# A nanobody interface with UPF0235 protein glr3835

The target is UPF0235 protein glr3835 from Gloeobacterales, possibly a single domain of it: MRSPLPPMPDPEAFPPGAVSVDAGGITLTVWAQPRASCSEVVGWQQNAFKVRLAAPPVEGKANAECVALIAAFFGVPRRQVSLVQGQQGRHKKIRIEAPADLLLVALQKLS

The starting nanobody is: QVQLVESGGGLVQPGRSLRLSCAASGYDISDSILAWYRQAPGKQRELVASILPAGITAYADSVKGRFTISRDNGKNTVYLQMNSLKPEDTAVYYCNVGYGTYWGQGTQVTVSS

This is the structural model for those sequences.
Amino acid sequence: MRSPLPPMPDPEAFPPGAVSVDAGGITLTVWAQPRASCSEVVGWQQNAFKVRLAAPPVEGKANAECVALIAAFFGVPRRQVSLVQGQQGRHKKIRIEAPADLLLVALQKLS
Amino acid sequence: QVQLVESGGGLVQPGRSLRLSCAASGYDISDSILAWYRQAPGKQRELVASILPAGITAYADSVKGRFTISRDNGKNTVYLQMNSLKPEDTAVYYCNVGYGTYWGQGTQVTVSS
């Protein structure tokens, strides 16, 4: 009998470059739309994980709101979520430090 | 001090149902992803079901359609309704809060004729 490894959702089930996985969590490419009427997670659109942000496109405010929204949506402590790339653009790479299996299953359900 | 107390396990015949509960104290579950895991003897712990703060759920393929995870934030409790139980569901079931940080002691579910 072979020792089974638990299957993890295949990162290729997501748009190219949208999700990367490592031992400590995932990095998610987020498409952030500022100046929305409210902050909300939209889900998978246009090869990225889309969110709407109420904050104006002053990058400090929008970036902080994006990180906070992602943390609240996935139920991960704010300190475990960080912006790692895309501070000045709408496409942002957000690092989420939590068990990857838990995060990937949730992301797959949203697609 | 955080405590998670699972209950509702037991010995049941195949095809029957059980409802597991996990009551949390010292930690507000409202903003956390919650999960149920199980571990059968000699096997690795596996994810069974999870629920996001907004209520979106996910399930292992082996339990999809038979098990339902739910949360009651007012009672600070997460549940697992397990229908159409099979011998393969025999395991210790653990609730998890805080992304693997807080675990309950587990409740035994045994499905046997």

The site combines helical target residues, including Phe73, Phe74, Leu102, Val105 and Leu110, with loop residues at Gly75–Pro77 and Ala98–Pro99. The binder's CDR1 and CDR2 lie mainly against the helices, and CDR3 against the loops. Numbering runs sequentially along each chain, without an antibody scheme.

Every complex here is a computed model, and every binding outcome is a prediction drawn from it, not a measurement. Each variant is built on and compared with the baseline, the best design so far. Substituted residues belong to the binder, and the residues they touch belong to the target.

## CDR1 and CDR3 at the target's loops

The first variant combines p.Ile33Met, p.Gly98Asn and p.Tyr99Ile. Ile33 packs against Leu102, and Gly98 has no steady partner. Tyr99 covers Gly75–Pro77, Ala98 and Pro99, and hydrogen-bonds to the Gly75 backbone.

The result is a predicted gain, and this becomes the baseline. Met33 keeps Leu102, adds Phe74 and forms a backbone-to-backbone hydrogen bond with Gly75. Asn98 meets Pro77, while Ile99 lies against Val76, Ala98, Pro99 and Leu102. The binder's Ile56 loses Leu110. Flexible, nonpolar methionine plausibly suits this surface, but the three substitutions share the credit.

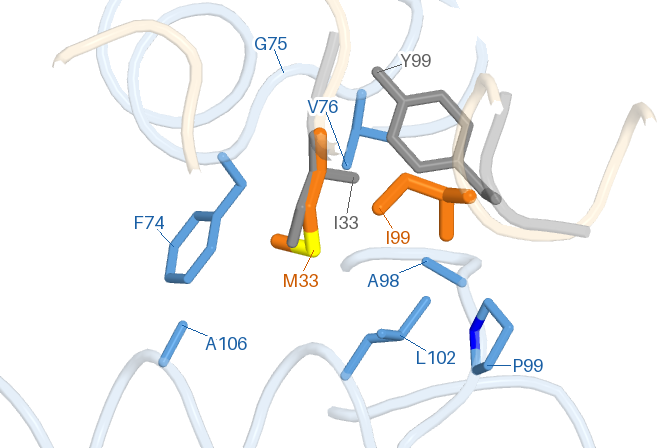
Substitutions p.Tyr99Ile and p.Ile33Met near target Phe74, Gly75, Val76 and Leu102, with old side chains gray, new ones orange and target residues blue. The close-ups each come from a single predicted structure, whose polar contacts are dashed; the text counts only contacts that most of the models share.

Next, p.Ile99Phe replaces that newly placed isoleucine, and p.Gly100Ile adds a side chain where there is no steady contact. A large predicted loss follows, with no reliable binding arrangement. Added bulk may crowd CDR3, though either substitution could be responsible.

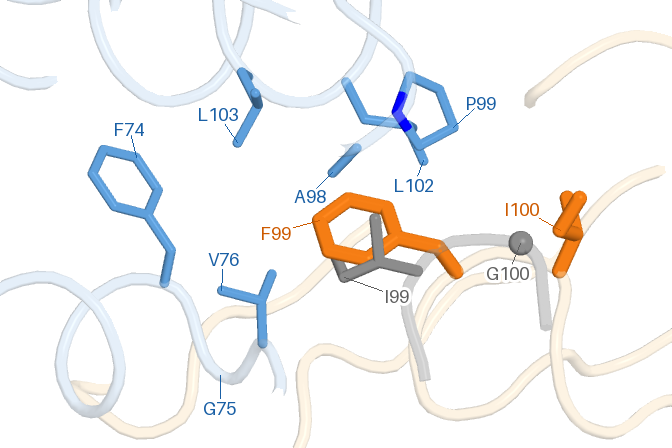
Substitutions p.Ile99Phe and p.Gly100Ile near target Val76, Ala98, Pro99 and Leu102.

## CDR2 and CDR1 along the helices

Ile56 rests against Phe73, and p.Ile56Asn exchanges it for a polar residue of similar size. The predicted loss is large. Asn56 finds no lasting partner, and the binder's Leu52 and Pro53 both leave Phe74, although its Ala58 picks up Lys109. Nonpolar packing at 56 probably helps seat the whole loop.

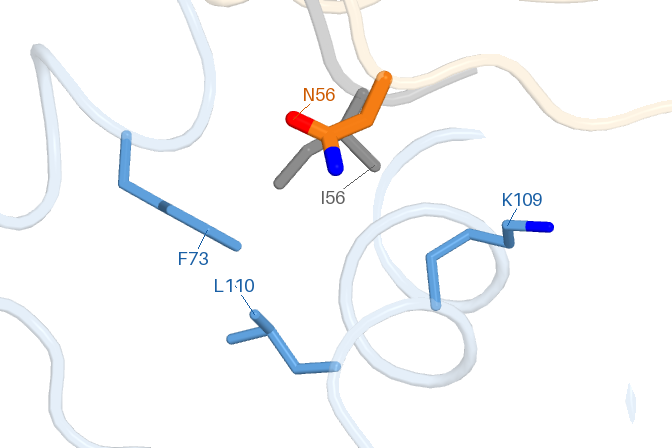
Substitution p.Ile56Asn beside target Phe73, Lys109 and Leu110.

Ala58, which packs against Val105, is lengthened by p.Ala58Met. This brings a predicted loss, even though Met58 reaches Ala106 and Lys109 as well as Val105. The helix may sit too close for a long side chain to fit comfortably.

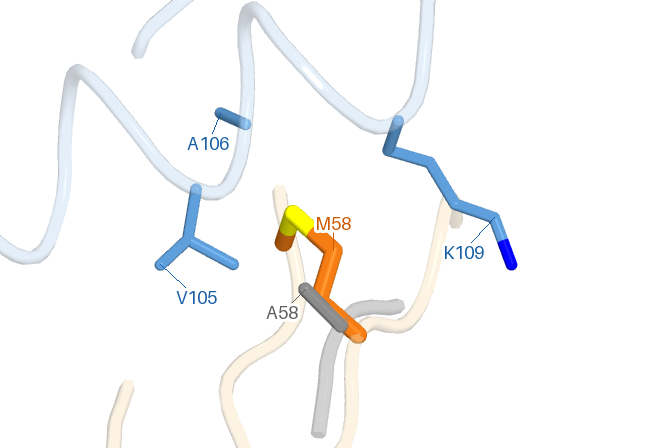
Substitution p.Ala58Met beside target Val105, Ala106 and Lys109.

In CDR1, p.Ala35Ser adds a hydroxyl to a residue that only grazes Leu102. The variant shows a large predicted loss and cannot be placed on the target with confidence. So faint a contact hardly explains this; perhaps the hydroxyl is buried without a partner.

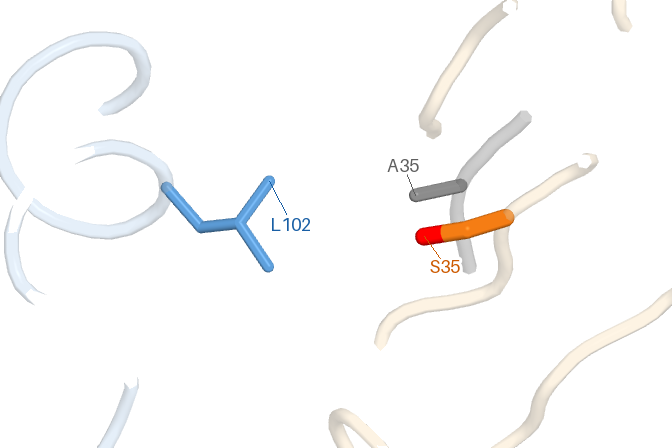
Substitution p.Ala35Ser near target Leu102.

With p.Ala58Asp, a negative charge replaces the methyl group against Val105. The outcome is a large predicted loss, with no dependable model of the complex. Pressing a carboxylate against valine would strip away its water, a cost that nearby target Lys109 apparently does not repay.

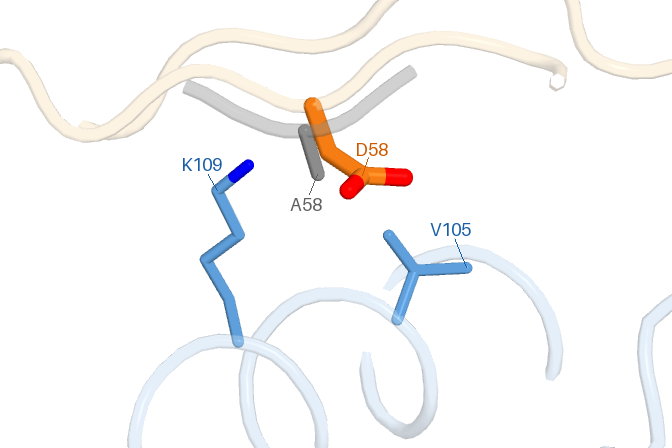
Substitution p.Ala58Asp near target Val105 and Lys109.

The pair p.Ala54Ile and p.Thr57Ala alters one residue without steady contacts and another that just brushes Lys109. Together they give a predicted gain and are carried forward. Ile54 now packs against Phe73, which the binder's Ile56 gives up. Ala57 still brushes Lys109, and the binder's Ala58 packs against it. Isoleucine on an aromatic ring is a plausible benefit, but it is not tested alone.

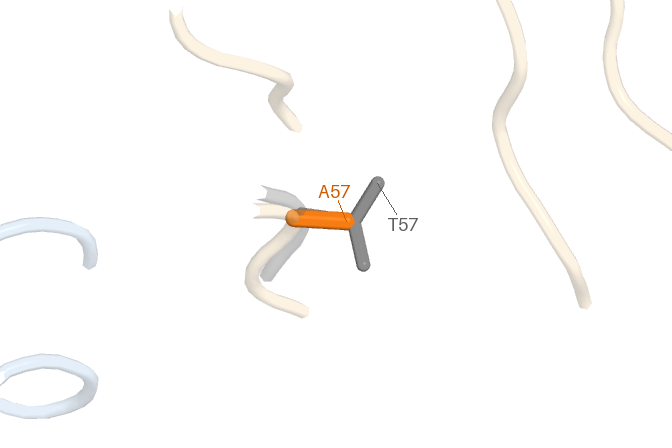
Substitution p.Thr57Ala, with no target residue close enough to draw.

In this baseline Ile56 lies against Leu110, and p.Ile56Lys gives it a positive charge. A predicted loss results, though Lys56 keeps that contact. Lysine's hydrocarbon stem may partly stand in for isoleucine, as asparagine could not, while its charge may be unwelcome near target Lys109.

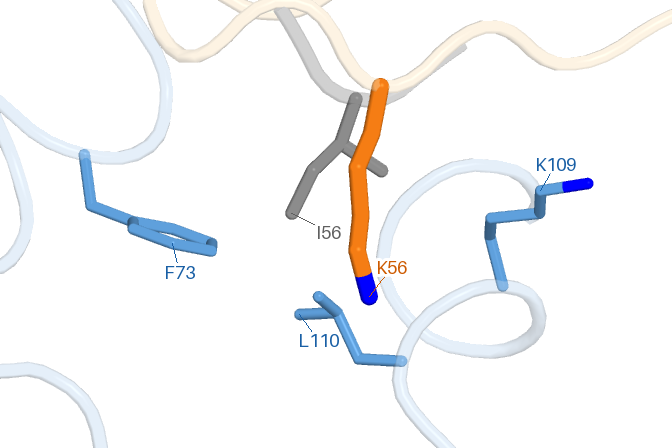
Substitution p.Ile56Lys beside target Phe73, Lys109 and Leu110.

Ala57, barely in reach of Lys109, becomes an aromatic residue in p.Ala57Trp. The predicted loss is large, and the binder shifts on the target. Trp57 makes no steady contact. The binder's Leu52 trades Phe73 and Phe74 for Lys109, and its Pro53 leaves Gly75. The bulky ring seems to unsettle CDR2 without supplying packing of its own.

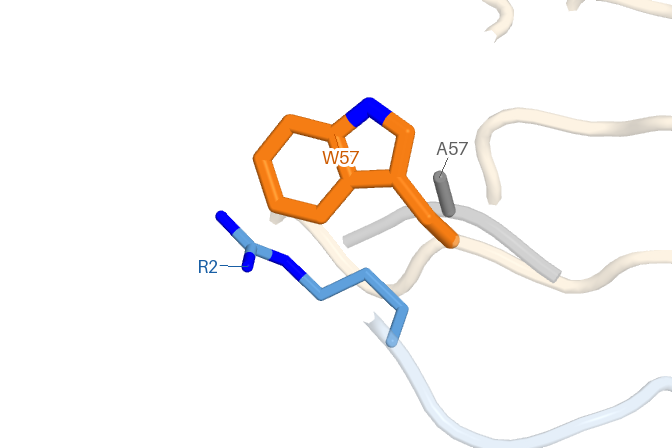
Substitution p.Ala57Trp with target Arg2, the old binder superimposed on the new pose.

## CDR3 and the neighboring loops

Ile99 now touches Val76, Ala98 and Pro99, and p.Ile99Ala trims it to a methyl group. This yields a predicted gain and the new baseline. Ala99 retains only Val76. Elsewhere in the binder, Met33 gains packing against Gly75 and Tyr37 loses Leu102. A smaller residue may let CDR1 settle closer to the target's loop.

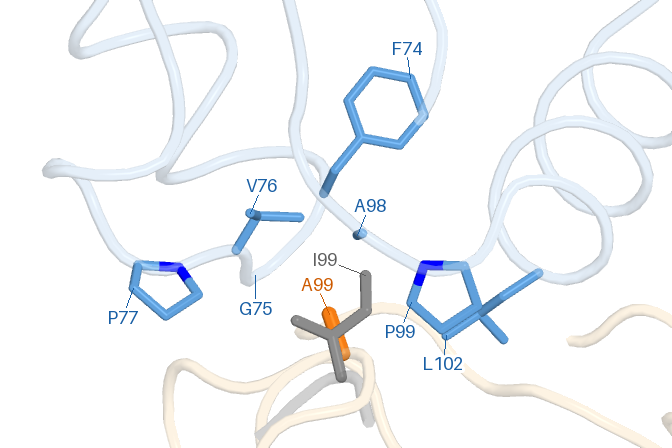
Substitution p.Ile99Ala near target Gly75, Val76, Ala98 and Pro99.

The next variant joins p.Ile56Met, at a residue now against Lys109 and Leu110, with p.Asn98Gly, at the Pro77 contact. Predicted binding is essentially unchanged, so the baseline stays. Met56 keeps both partners and adds Ala106, Gly98 only skims Gly75 and Pro77, and the binder's Tyr37 regains Leu102. Methionine appears to meet the need for a nonpolar residue at 56, although opposing effects could be canceling.

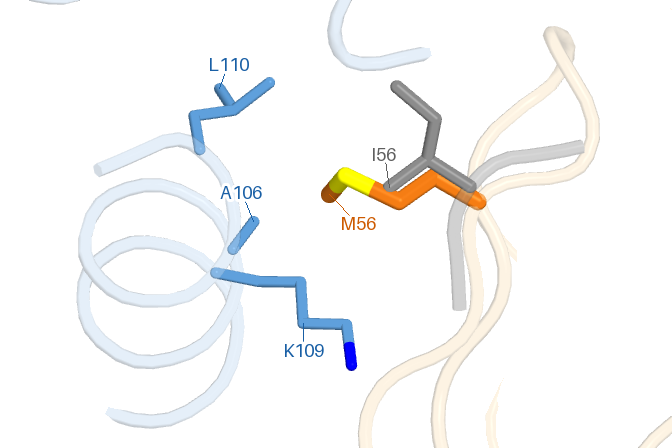
Substitution p.Ile56Met beside target Ala106, Lys109 and Leu110.

Three substitutions come together in p.Pro53Phe, p.Ala99Ser and p.Thr101Gly. Pro53 packs against Phe74 and Gly75, Ala99 against Val76, and Thr101 lightly touches Pro77 and Gln80. They produce a large predicted loss, with no trustworthy placement of the binder. Losing proline's rigidity or putting a hydroxyl against valine could each be costly.

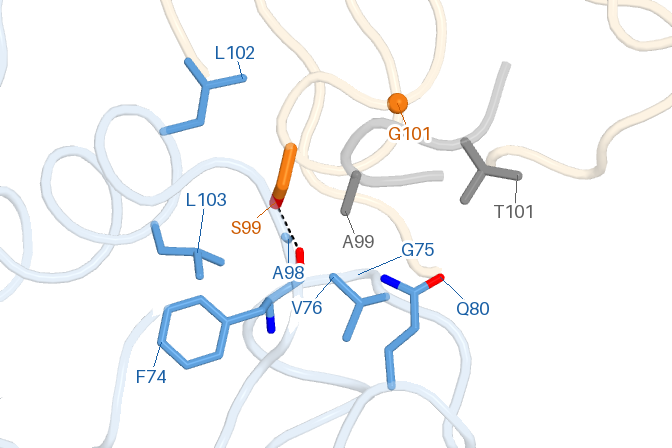
Substitutions p.Ala99Ser and p.Thr101Gly near target Val76, Gln80, Ala98 and Leu102.

Next, p.Ala57Thr restores threonine at the faint Lys109 contact, while p.Gly100Lys replaces a glycine grazing Pro99 and Leu102. The pair registers a predicted loss. Thr57 still barely meets Lys109, and Lys100 packs against Pro99. The binder's Leu52 gains Ala106 and its Thr101 hydrogen-bonds to Gln80, but its Tyr37 loses packing against Asp101. These contacts offer no clear explanation; CDR3 may need glycine's flexibility.

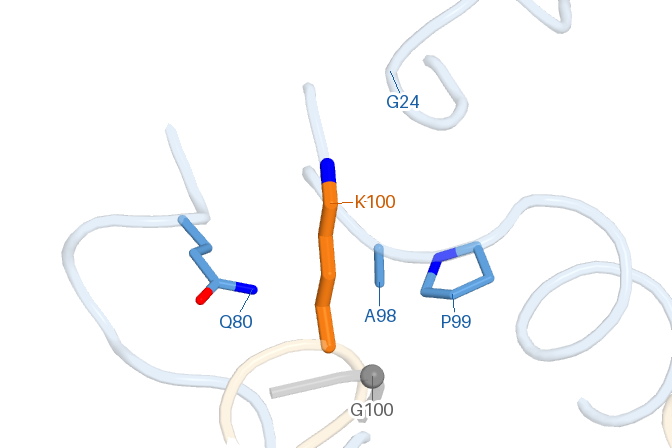
Substitution p.Gly100Lys near target Gln80, Ala98 and Pro99.

Two alanines grow with p.Ala58Ile and p.Ala99Leu, the first lying against Val105 and Lys109, the second against Val76. A large predicted loss accompanies a shift of the binder. Ile58 touches Leu102 and Val105, and Leu99 touches Val76 and Ala98. The binder's Leu47 reaches Leu5, and its Ala57 backbone hydrogen-bonds to Lys109. However, its Met33 leaves Phe74 and Leu102, and its Tyr37 loses a hydrogen bond to Asp101. The added volume probably displaces established packing.

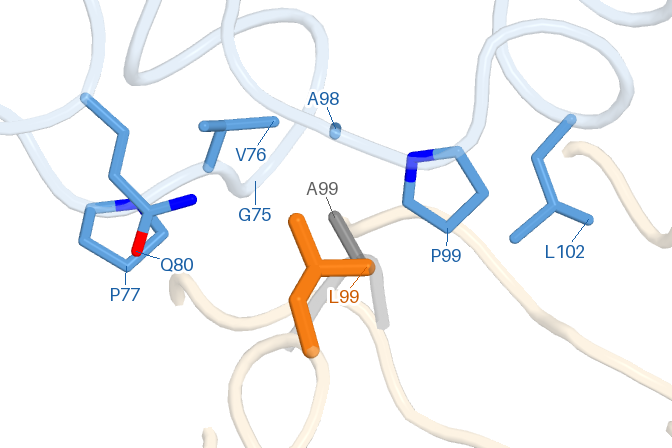
Substitution p.Ala99Leu near target Val76, Pro77, Ala98 and Pro99.

On its own, p.Ala99Thr places a small, branched, polar residue at the Val76 contact. The predicted loss is large, yet Thr99 still packs against Val76, so the contacts do not explain it. Since the larger isoleucine served in earlier baselines, the hydroxyl is a likelier cause than size alone.

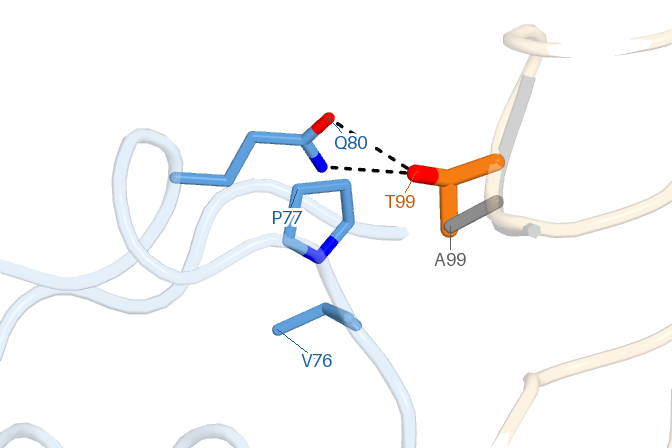
Substitution p.Ala99Thr near target Val76, Pro77 and Gln80, the old binder superimposed on the new pose.

Another variant combines p.Met33Phe, p.Ile54Leu and p.Tyr59Val. Met33 lies against Phe74, Gly75 and Leu102 and makes the backbone bond to Gly75; Ile54 touches Phe73, and Tyr59 grazes Val105. This is a large predicted loss, leaving the binding arrangement uncertain. A rigid ring may not fit where methionine bends, but the other two substitutions cannot be excluded.

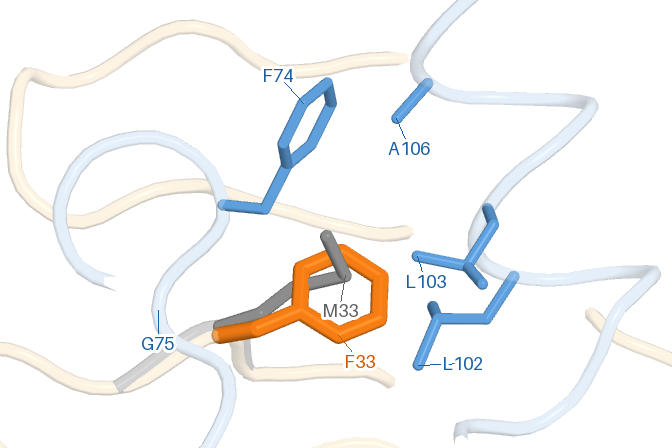
Substitution p.Met33Phe near target Phe74, Gly75 and Leu102, the variant superimposed on the earlier design's pose.

With p.Ala99Phe alone, a ring replaces the methyl against Val76. The model returns a large predicted loss. Phe99 spreads across Gly75, Val76, Ala98, Pro99, Leu102 and Leu103, but the binder's Met33 loses both its packing and its backbone bond with Gly75. Broad contact at 99 appears to come at the expense of a more valuable one in CDR1.

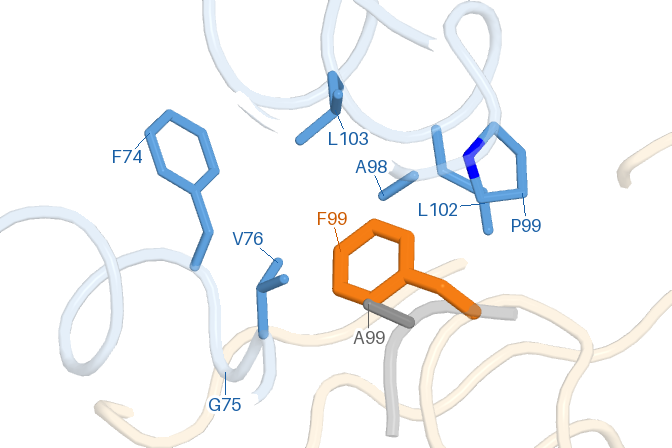
Substitution p.Ala99Phe among target Gly75, Val76, Ala98, Pro99, Leu102 and Leu103.

At the rim, p.Asp31His changes a residue skimming Gly75, and p.Thr101Gly removes a side chain skimming Pro77 and Gln80. The prediction is about level, and neither is kept. His31 remains marginal to Gly75, while Gly101 has no steady partner. Both positions seem tolerant, which points toward 53 or 99 in the earlier loss involving Gly101.

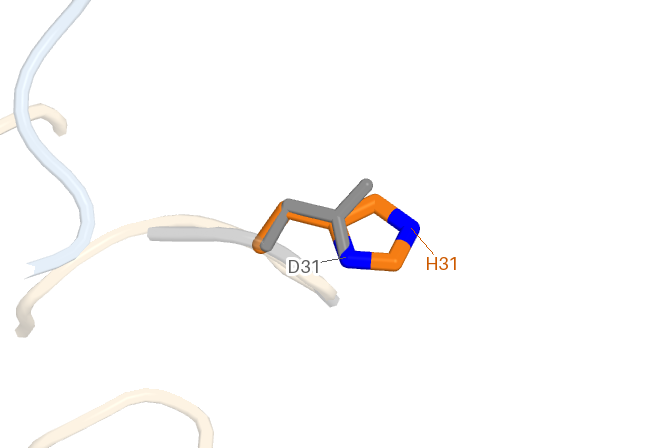
Substitution p.Asp31His, with no target residue close enough to draw.

The combination p.Ala57Trp, p.Ala58Ile and p.Thr101Asn alters the light Lys109 contact at 57, the packing against Val105 and Lys109 at 58, and the slight touch on Pro77 and Gln80 at 101. It gives a large predicted loss. Trp57 merely brushes Lys109, Ile58 meets Val105 and Ala106, and Asn101 hydrogen-bonds to Gln80. The binder's Met33 loses packing against Gly75, its Leu47 leaves Val105, and its Leu52 leaves Phe73. Bulk in CDR2 is the likely cause, consistent with earlier enlargements at both positions.

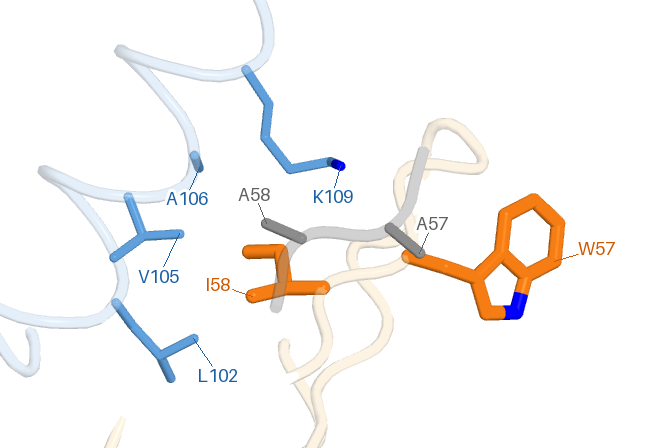
Substitutions p.Ala58Ile and p.Ala57Trp near target Leu102, Val105, Ala106 and Lys109.

## The assembled interface

The best design is the baseline established by p.Ile99Ala, carrying Met33, Ile54, Ala57, Asn98 and Ala99. It shows a large predicted gain over the start, and its interface is modeled with confidence.

Its sequence is: QVQLVESGGGLVQPGRSLRLSCAASGYDISDSMLAWYRQAPGKQRELVASILPIGIAAYADSVKGRFTISRDNGKNTVYLQMNSLKPEDTAVYYCNVNAGTYWGQGTQVTVSS

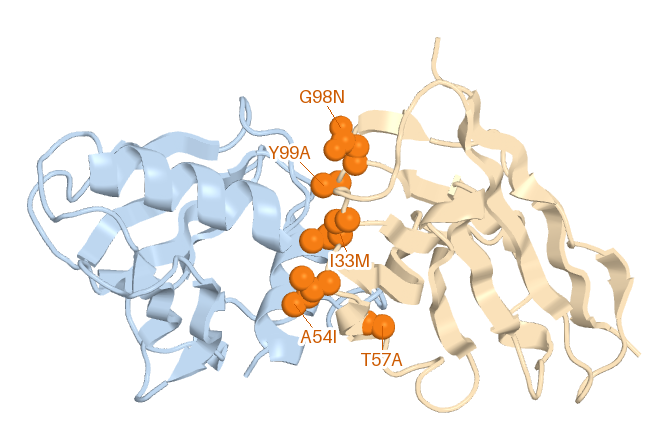
The whole final complex, with the target pale blue, the binder pale orange and side chains that differ from the start as orange spheres.

## What this target wants from a binder

The predictions favor nonpolar cover for the target's helices. Binder Met33 spans Phe74, Gly75 and Leu102 and makes a backbone hydrogen bond to Gly75. Binder Leu52, Pro53 and Ile54 together cover Phe73 and Phe74, while position 56 favors isoleucine, or possibly methionine, against Lys109 and Leu110. From the framework, Leu47 meets Leu102 and Val105, Tyr37 hydrogen-bonds to Asp101, and Glu46 touches Pro6.

Close approaches favor small side chains: alanine at binder position 58 against Val105, at 99 against Val76, and at 35 near Leu102. Alanine at 57 and glycine at 100 also belong to the favored design, on less direct evidence. Binder positions 31, 98 and 101 appear more forgiving.

The models argue against the polar or charged residues tried at 35, 56, 58 and 99, and against bulk at 57, 58 and 99. On this target, a side chain that touches more residues is often predicted to bind less well, especially when it costs CDR1 or CDR2 their established contacts.